# Nanobody design against a bacterial SprT-like domain-containing protein

Target sequence: MTVKQIADELCLWQQIEKAVNTILTGESASVLLEKTGQIPIQKSSATRRLGAYVSMGEKPVCIRLQFAQEPDNLKQTFLHEVAHACDHLSRKKGYQSYQRAHGSSWKIWAKELGISPQCRGESPAVRQLHQKRLKLVAVCQKCGAEFHRVRRLNRNRSYTHNRCGGKIQPTNLHKT

Starting nanobody: EVQLVESGGGLVQAGGSLRLSCVASGIGANLNGMAWYRQPPGNERDWVATIVLSVAAYADSVKGRFTVSRDNAKNTLYLQMNSLEPEDTATYYCWDLVRNIWGQGTLVTVSS

In silico complex, binder last:
């Protein structure tokens, strides 16, 4: 599967075309759109970095994309990596290798693609995926407070709610 | 204009199965990227599953129990729900990622 195919399924290709034609003109815009659209998309199982643009020298290799995100977050993650691809492929040959930094040229692409120019390692999609991995693991028996964690509590331990002094009961998905 | 209509909801015992359908109708109706959401009583809508091209993805709470699929010839999105639990009780909505439109929902009630 390719960037063009995913963009069509997400209704983002026209937005990408508009961004490219705003920043570039004529044959340069057409060449960038063709090269970007042909970039392979690989399914990722990563939970911290939900998208990555991979290149080798001046050549695109792929975009890795974690599909297990809410659709709006998935769109933002996808466009973030397309911005890297466009930034990389629009540079003049022989002047410099691509740097992954979210510098001024990447921010121009991010703006035209309608995404937030997030600094490294941070995106709404990463935070939202972490929140979605949280599960209800315990409830305070006194006040009903809920505790959400990635990992379950040890059922062989007693836990006390600091705020109210109540006993914290581990949850079970099959108990009533 | 394109409309989404969910069906297949109802009352089911814990451990049971249901299959939900979402039909897209209207001029130019076809399926592209689609998602299922659910709204438990008194809570916000939660993401359940997404299908984009041939890639299906699931929320952790339903992974291994639910299967999303689509039949593009019938403009129909499916959600197969197995090993249902009382916590799956919700109104289920389909969402068109391309058109940014929702269906009206179908109620699933899972009794213990």
């Amino acid at each position: 599967m390719t960037v063009k195919q995913i963009a069509d399924e997400l209704c983002l290709w026209q937005q990408i075309e508009k961004a490219v034609n705003t920043i570039l003109t004529g044959e340069s815009a057409s060449v960038l759109l063709e090269k970007t659209g042909q970039i392979p998309i690989q399914k990722s199982s990563a939970t911290r970095r939900l998208g990555a643009y991979v290149s080798m020298g001046e050549k695109p290799v792929c975009i890795r994309l974690q599909f297990a995100q809410e659709p709006d977050n998935l769109k933002q993650t996808f466009l973030h990596e397309v911005a890297h691809a466009c930034d990389h492929l629009s540079r003049k040959k022989g002047y410099q290798s691509y740097q992954r930094a979210h510098g001024s040229s990447w921010k121009i692409w991010a703006k035209e693609l309608g995404i937030s120019p997030q600094c490294r390692g941070e995106s709404p999609a990463v935070r939202q995926l972490h929140q979605k991995r949280l599960k209800l693991v315990a409830v305070c028996q006194k006040c009903g407070a809920e505790f959400h964690r990635v990992r379950r509590l040890n059922r062989n331990r007693s836990y006390t709610h600091n705020r109210c002094g109540g006993k914290i009961q581990p949850t079970n998905l099959h108990k009533t | 204009e394109v409309q989404l209509v969910e069906s297949g909801g109802g009352l089911v015992q814990a451990g049971g199965s249901l299959r939900l359908s979402c039909v897209a109708s209207g001029i130019g109706a076809n399926l592209n990227g689609m998602a299922w959401y659910r709204q438990p009583p008194g809570n916000e809508r939660d993401w359940v599953a997404t299908i984009v091209l041939s890639v299906a993805a699931y929320a952790d709470s339903v992974k291994g129990r639910f299967t999303v699929s689509r039949d593009n010839a019938k403009n129909t999105l499916y959600l197969q729900m197995n090993s249902l639990e009382p916590e799956d009780t919700a109104t289920y909505y389909c969402w068109d990622l391309v058109r940014n439109i929702w269906g009206q929902g179908t109620l699933v009630t899972v009794s213990s």

The target was a bacterial SprT-like domain-containing protein. The starting nanobody covered its N-terminal helix, including E9 and L10, and a neighboring stretch from F67 to K75. Binder CDR1 and CDR2 gathered around target E9, which also formed a salt bridge with framework R70. CDR3 reached target L10, C11, P71 and K75, while framework Y37 and W47 rested against target P71.

All structures and binding outcomes here came from computation, and none was measured. Numbering is sequential along each chain, with no antibody scheme applied. Each trial mutated the reference, the best binder up to that point.

## CDR2 and CDR3 at target E9, L10 and P71

In trial 1, V to I at position 52 was predicted to be beneficial for binding. The CDR2 valine had packed on target E9, L10 and F67, and isoleucine kept E9 and L10 but let go of F67. The contacts alone did not explain the gain, though the extra carbon may have fitted more snugly beside L10. I52 entered the reference.

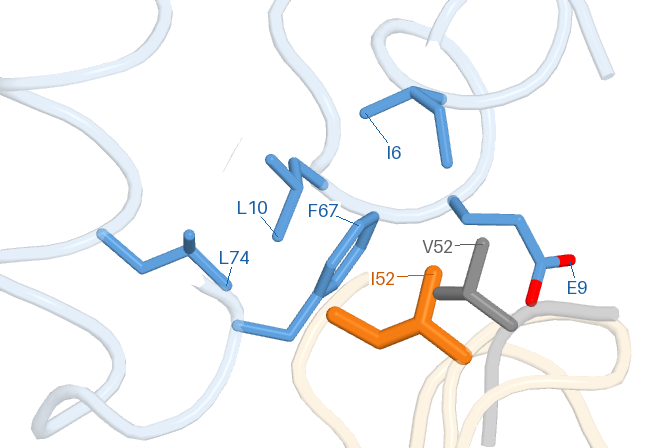
V to I at position 52 near target E9, L10 and F67, with the old side chain gray, the new one orange and target residues blue. Throughout, dashed lines are the polar contacts of just the one model drawn; a bond that most other predictions lack is treated as absent in the text.

In trial 2, L to I at position 97 left predicted binding about level with the reference. Both CDR3 side chains packed on target P71, and the isoleucine model added a backbone hydrogen bond to target K75. The proline ring apparently accepted either hydrophobic shape. L97 stayed.

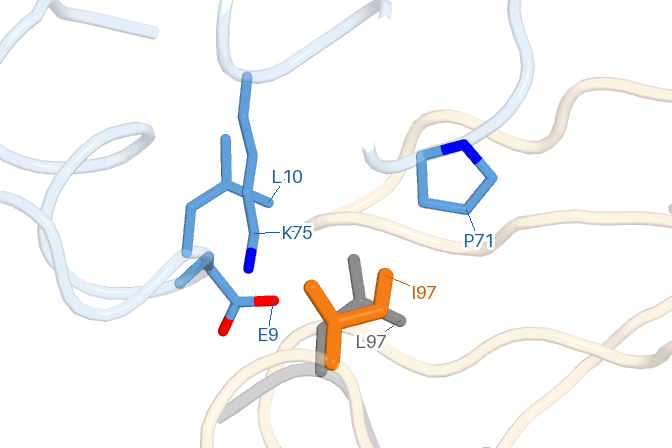
L to I at position 97, with target P71 and K75.

Trial 3 evaluated Y in place of L at position 53, and this binder was expected to bind more weakly than the reference. The CDR2 leucine had lain on target M1, Q5, I6 and E9, with a backbone hydrogen bond to E9. Tyrosine added a hydrogen bond to Q5 and brought binder N32 against E9, but lost I6. The flat ring may have suited this helix face less well, and leucine was kept.

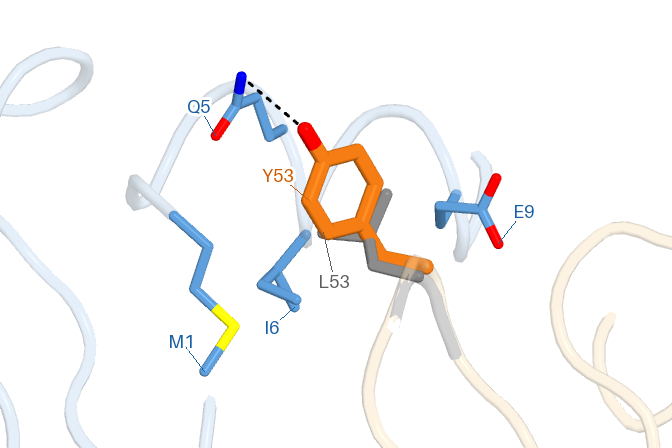
L to Y at position 53, with target M1, Q5, I6 and E9.

Trial 4 paired I to P at position 52 with W to F at position 95, a combination predicted to be highly unfavorable. I52 had packed on target E9 and L10, and CDR3 W95 on target P71, but the variant could not be placed reliably. Proline may have distorted CDR2, or the smaller ring may have covered P71 poorly. The effects could not be separated, and both mutations were dropped.

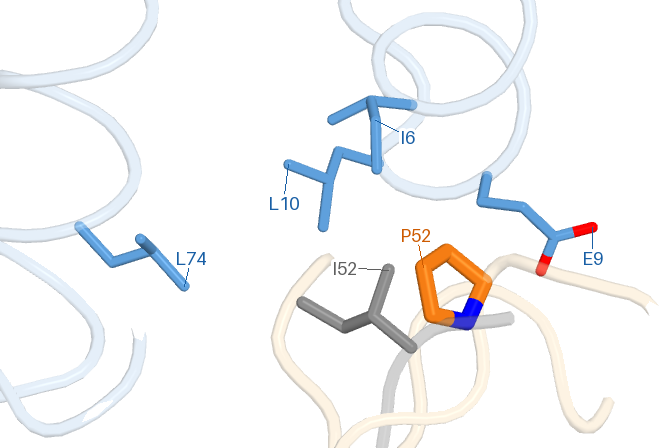
I to P at position 52, with target I6, E9, L10 and L74.

In trial 5, I to R at position 52 together with L to A at position 97 was strongly detrimental to modelled binding. The pair replaced the hydrophobic side chains facing target L10 and P71 with a charged one and a very short one. No dependable binding arrangement emerged, and neither was kept.

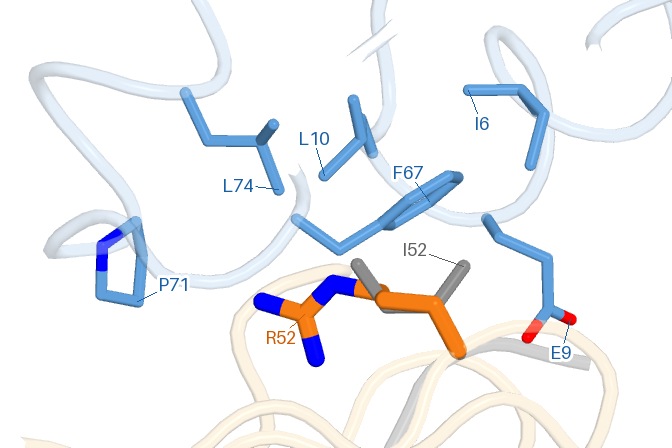
I to R at position 52, laid onto the reference pose near target E9, L10 and P71.

In trial 6, I to R at position 52 on its own was predicted to make a far poorer binder than the reference. Again the pose was uncertain. Although acidic target E9 was close, a long, charged side chain probably could not fit where isoleucine had met L10. Arginine alone could account for trial 5, leaving the effect of A97 unknown. I52 stayed.

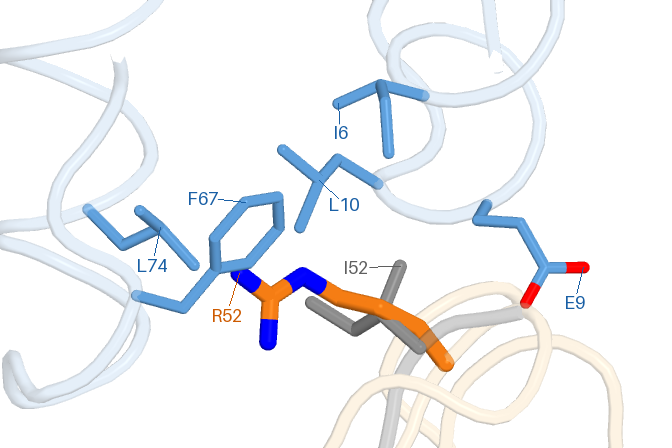
I to R at position 52, laid onto the reference pose near target I6, E9, L10 and F67.

Trial 7 evaluated T to R at position 50, which gave much weaker predicted binding. The CDR2 threonine had only grazed target P71, and the arginine variant had no trustworthy pose. A light contact did not necessarily mean spare room, and arginine may have crowded the interface. T50 was retained.

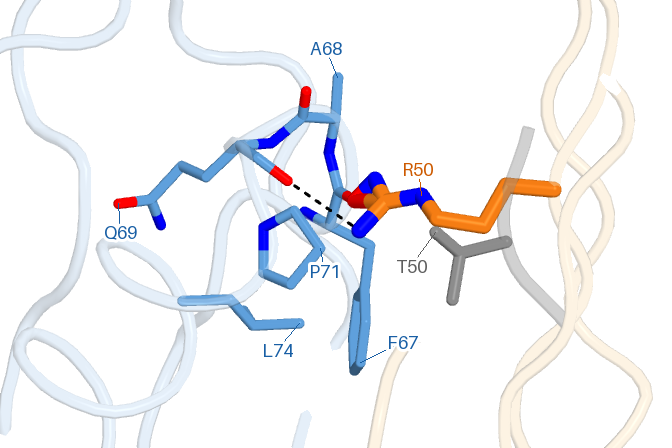
T to R at position 50, with target F67, A68, P71 and L74.

## CDR1 and CDR2 along the N-terminal helix

In trial 8, N to K at position 32 had a favorable effect on computed binding. The CDR1 asparagine had made only slight contact with target E9, whereas lysine packed against it. Greater reach and a positive charge near an acidic surface plausibly helped, although no salt bridge was seen. K32 joined the reference.

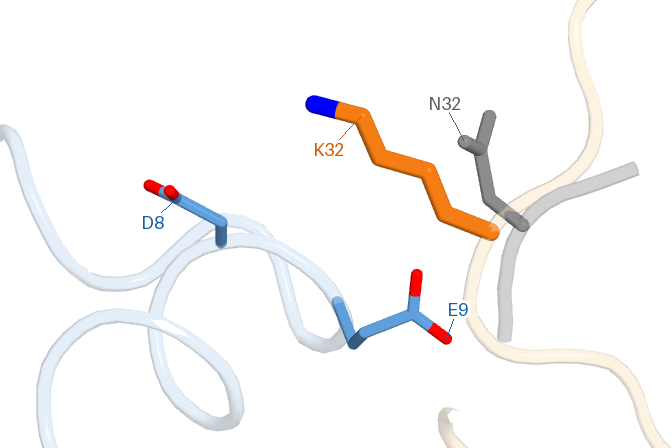
N to K at position 32, with target D8 and E9.

In trial 9, L to E at position 53 was roughly neutral for predicted binding. Glutamate kept target Q5, E9 and the backbone hydrogen bond, but gave up M1 and I6, and the pose shifted. Binder K32 reached target C11, and framework E44 and R45 hydrogen-bonded to target Q128. Meanwhile binder Y37, W47 and I52 lost target P71, E70 and L10, respectively. Gains and losses seemed to cancel, and L53 stayed.

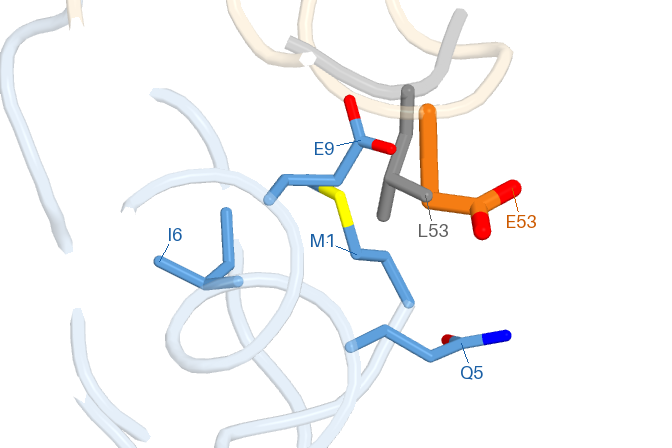
L to E at position 53, with target M1, Q5, I6 and E9.

In trial 10, G to N at position 33 was predicted to leave the binder far poorer than the reference. The CDR1 glycine had used its backbone to hydrogen-bond to both the backbone and side chain of target E9. Asparagine still touched E9 and bonded to its backbone, and binder I52 gained target F67. However, E9 lost the packing from binder K32, the hydrogen bond from L53 and the salt bridge with R70. Disruption of that network was the likely cost, and the mutation was discarded.

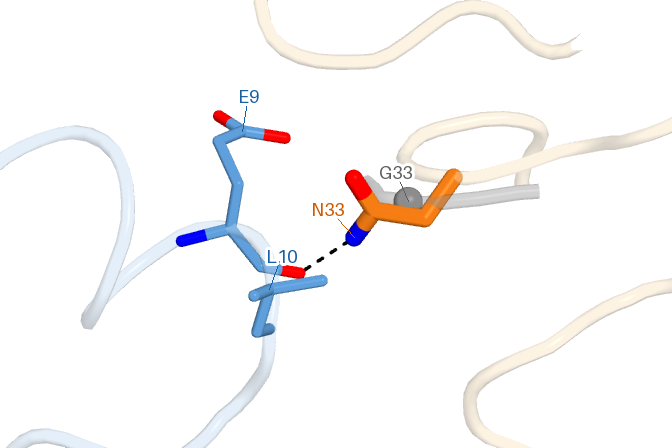
G to N at position 33, with target E9 and L10.

Trial 11 evaluated V to I at position 55, and this binder was expected to bind about as strongly as the reference. The CDR2 valine had touched target M1, K43 and F67, and isoleucine kept M1 and F67. Either branched hydrophobic residue seemed adequate, so V55 remained.

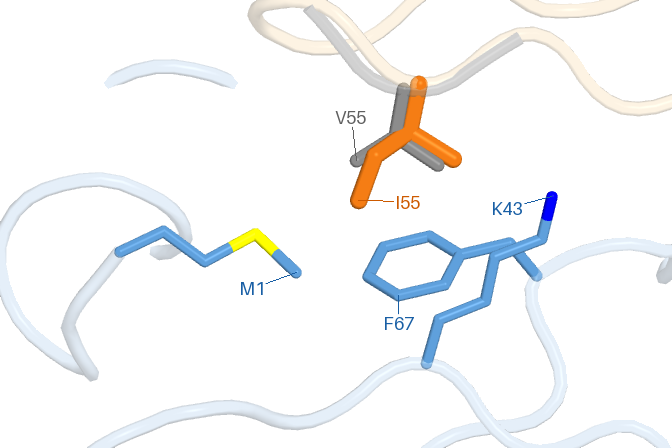
V to I at position 55, with target M1, K43 and F67.

## The CDR loops around target L10, F67 and K75

Trial 12 combined L to W at position 97 with V to I at position 98, which was predicted to be unfavorable. In this reference, L97 packed on target P71 and made a backbone hydrogen bond to K75. Tryptophan spread across target L10, P71 and K75 but lost that bond, while I98 kept valine's contacts with target L10 and C11. Binder I52 gained target L74, and G33 lost its bond to the backbone of target E9. Added bulk may have strained the fit, but neither mutation could be singled out, and both were dropped.

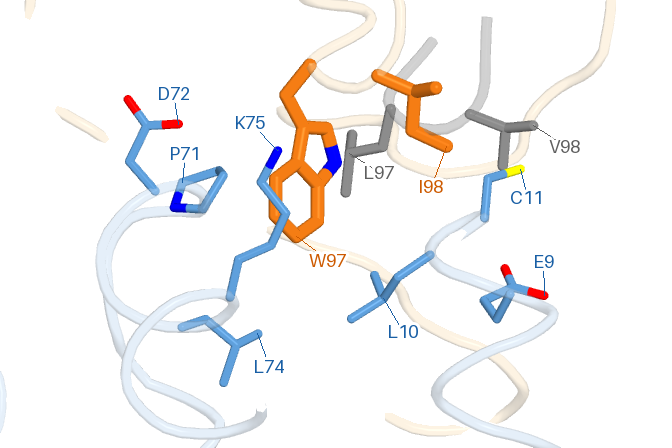
L to W at position 97 and V to I at position 98, with target L10, C11, P71 and K75.

In trial 13, L to F at position 97 was about neutral for modelled binding. Phenylalanine added packing on target L10 and K75 while keeping P71 and the backbone hydrogen bond, and binder K32 reached target C11. The position evidently had room for a ring, but broader contact brought no clear benefit. L97 stayed.

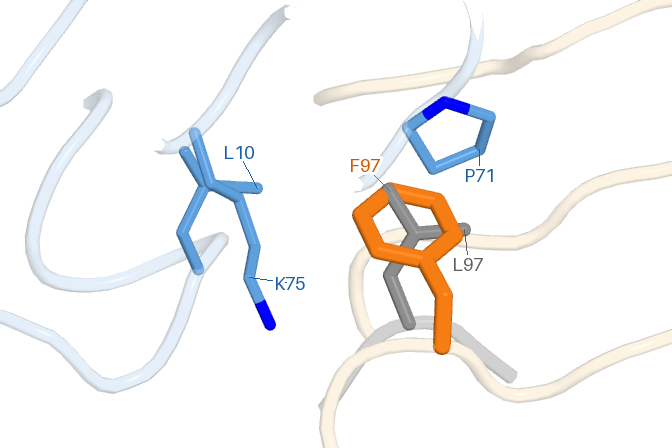
L to F at position 97, with target L10, P71 and K75.

In trial 14, I to Y at position 52 with V to I at position 98 was predicted to give a much poorer binder. Tyrosine extended beyond target E9 and L10 to F67 and L74, and the backbone of binder A56 bonded to target K43. However, position 98 lost target L10, and binder Y37, W47 and L53 lost target P71, E70 and I6, respectively. The ring may have wedged the surfaces apart, although its effect was not isolated. Neither mutation was kept.

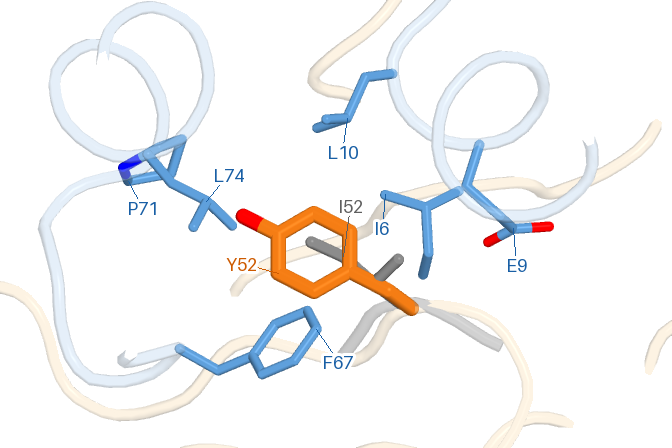
I to Y at position 52, with target E9, L10, F67 and L74.

Trial 15 evaluated G to P at position 33 with A to L at position 57, and this binder was predicted to bind more strongly than the reference. Proline traded glycine's hydrogen bonds for packing on target E9. In CDR2, leucine kept target F67 and exchanged A68 for K43. The pose shifted, so that binder Y37 left target P71, hydrogen-bonded to the backbone of A68 and Q69, and packed on A125. Binder K32 lost target E9, and W47 lost target E70. A stiffer CDR1 or fuller hydrophobic packing at position 57 might have helped, but neither was tested alone. Both were carried forward.

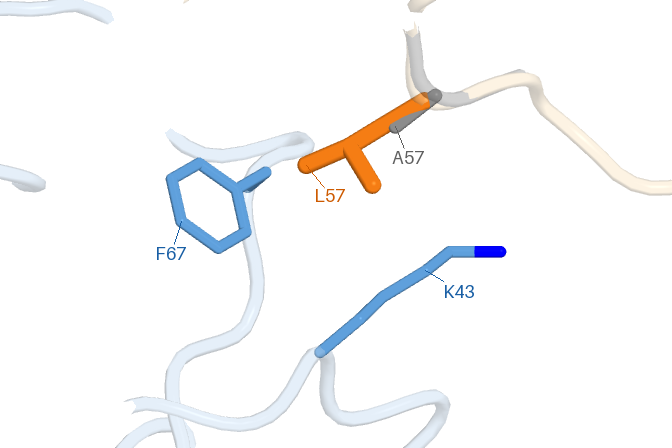
A to L at position 57 beside target K43 and F67, with the old binder laid onto the new pose.

## The resulting interface

The best design overall carried K32, P33, I52 and L57. It was predicted to bind far better than the start, with a confidently modelled interface.

Final nanobody: EVQLVESGGGLVQAGGSLRLSCVASGIGANLKPMAWYRQPPGNERDWVATIILSVALYADSVKGRFTVSRDNAKNTLYLQMNSLEPEDTATYYCWDLVRNIWGQGTLVTVSS

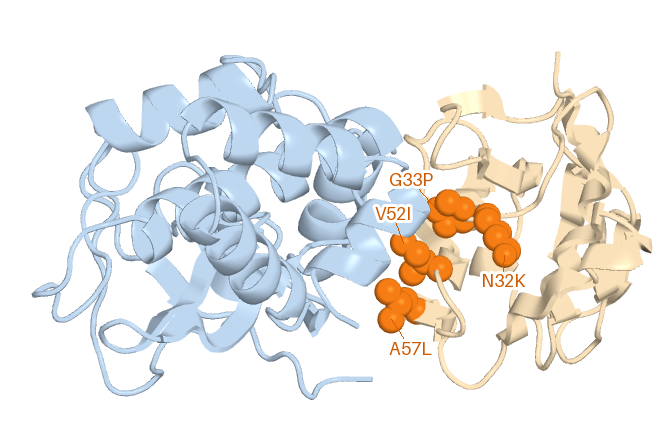
The whole final complex, with the target pale blue, the binder pale orange and side chains that differ from the start as orange spheres.

## What the target wanted from a binder

The predictions favored close packing on the target's N-terminal helix, where binder P33, I52 and L53 surrounded E9 and V98 covered L10 and C11. Isoleucine did best at position 52. Leucine suited position 53, though glutamate matched it in a shifted pose. Lysine was preferred to asparagine at position 32, even though its E9 contact did not survive the last shift.

Target F67 and P71 took hydrophobic partners: binder W47 and L57 for the former, W95 and L97 for the latter. Position 97 tolerated L, I or F, and position 55 tolerated V or I. Polar contacts completed the final model, with the CDR3 backbone bonded to target K75 and binder N100 to target D72. Framework E44, R45 and D46 formed salt bridges with target R127, E70 and K132, respectively, although binder R38 also lay near the like charge of K132. These polar side chains were never varied.

The predictions argued against arginine at 50 or 52, asparagine at 33 and tyrosine at 53. Proline or tyrosine at 52, phenylalanine at 95, tryptophan at 97 and isoleucine at 98 were suspect, but appeared only in pairs. Overall, the models favored moderately sized hydrophobic side chains in the center of the interface, and extra contacts from bulkier ones did not ensure a gain.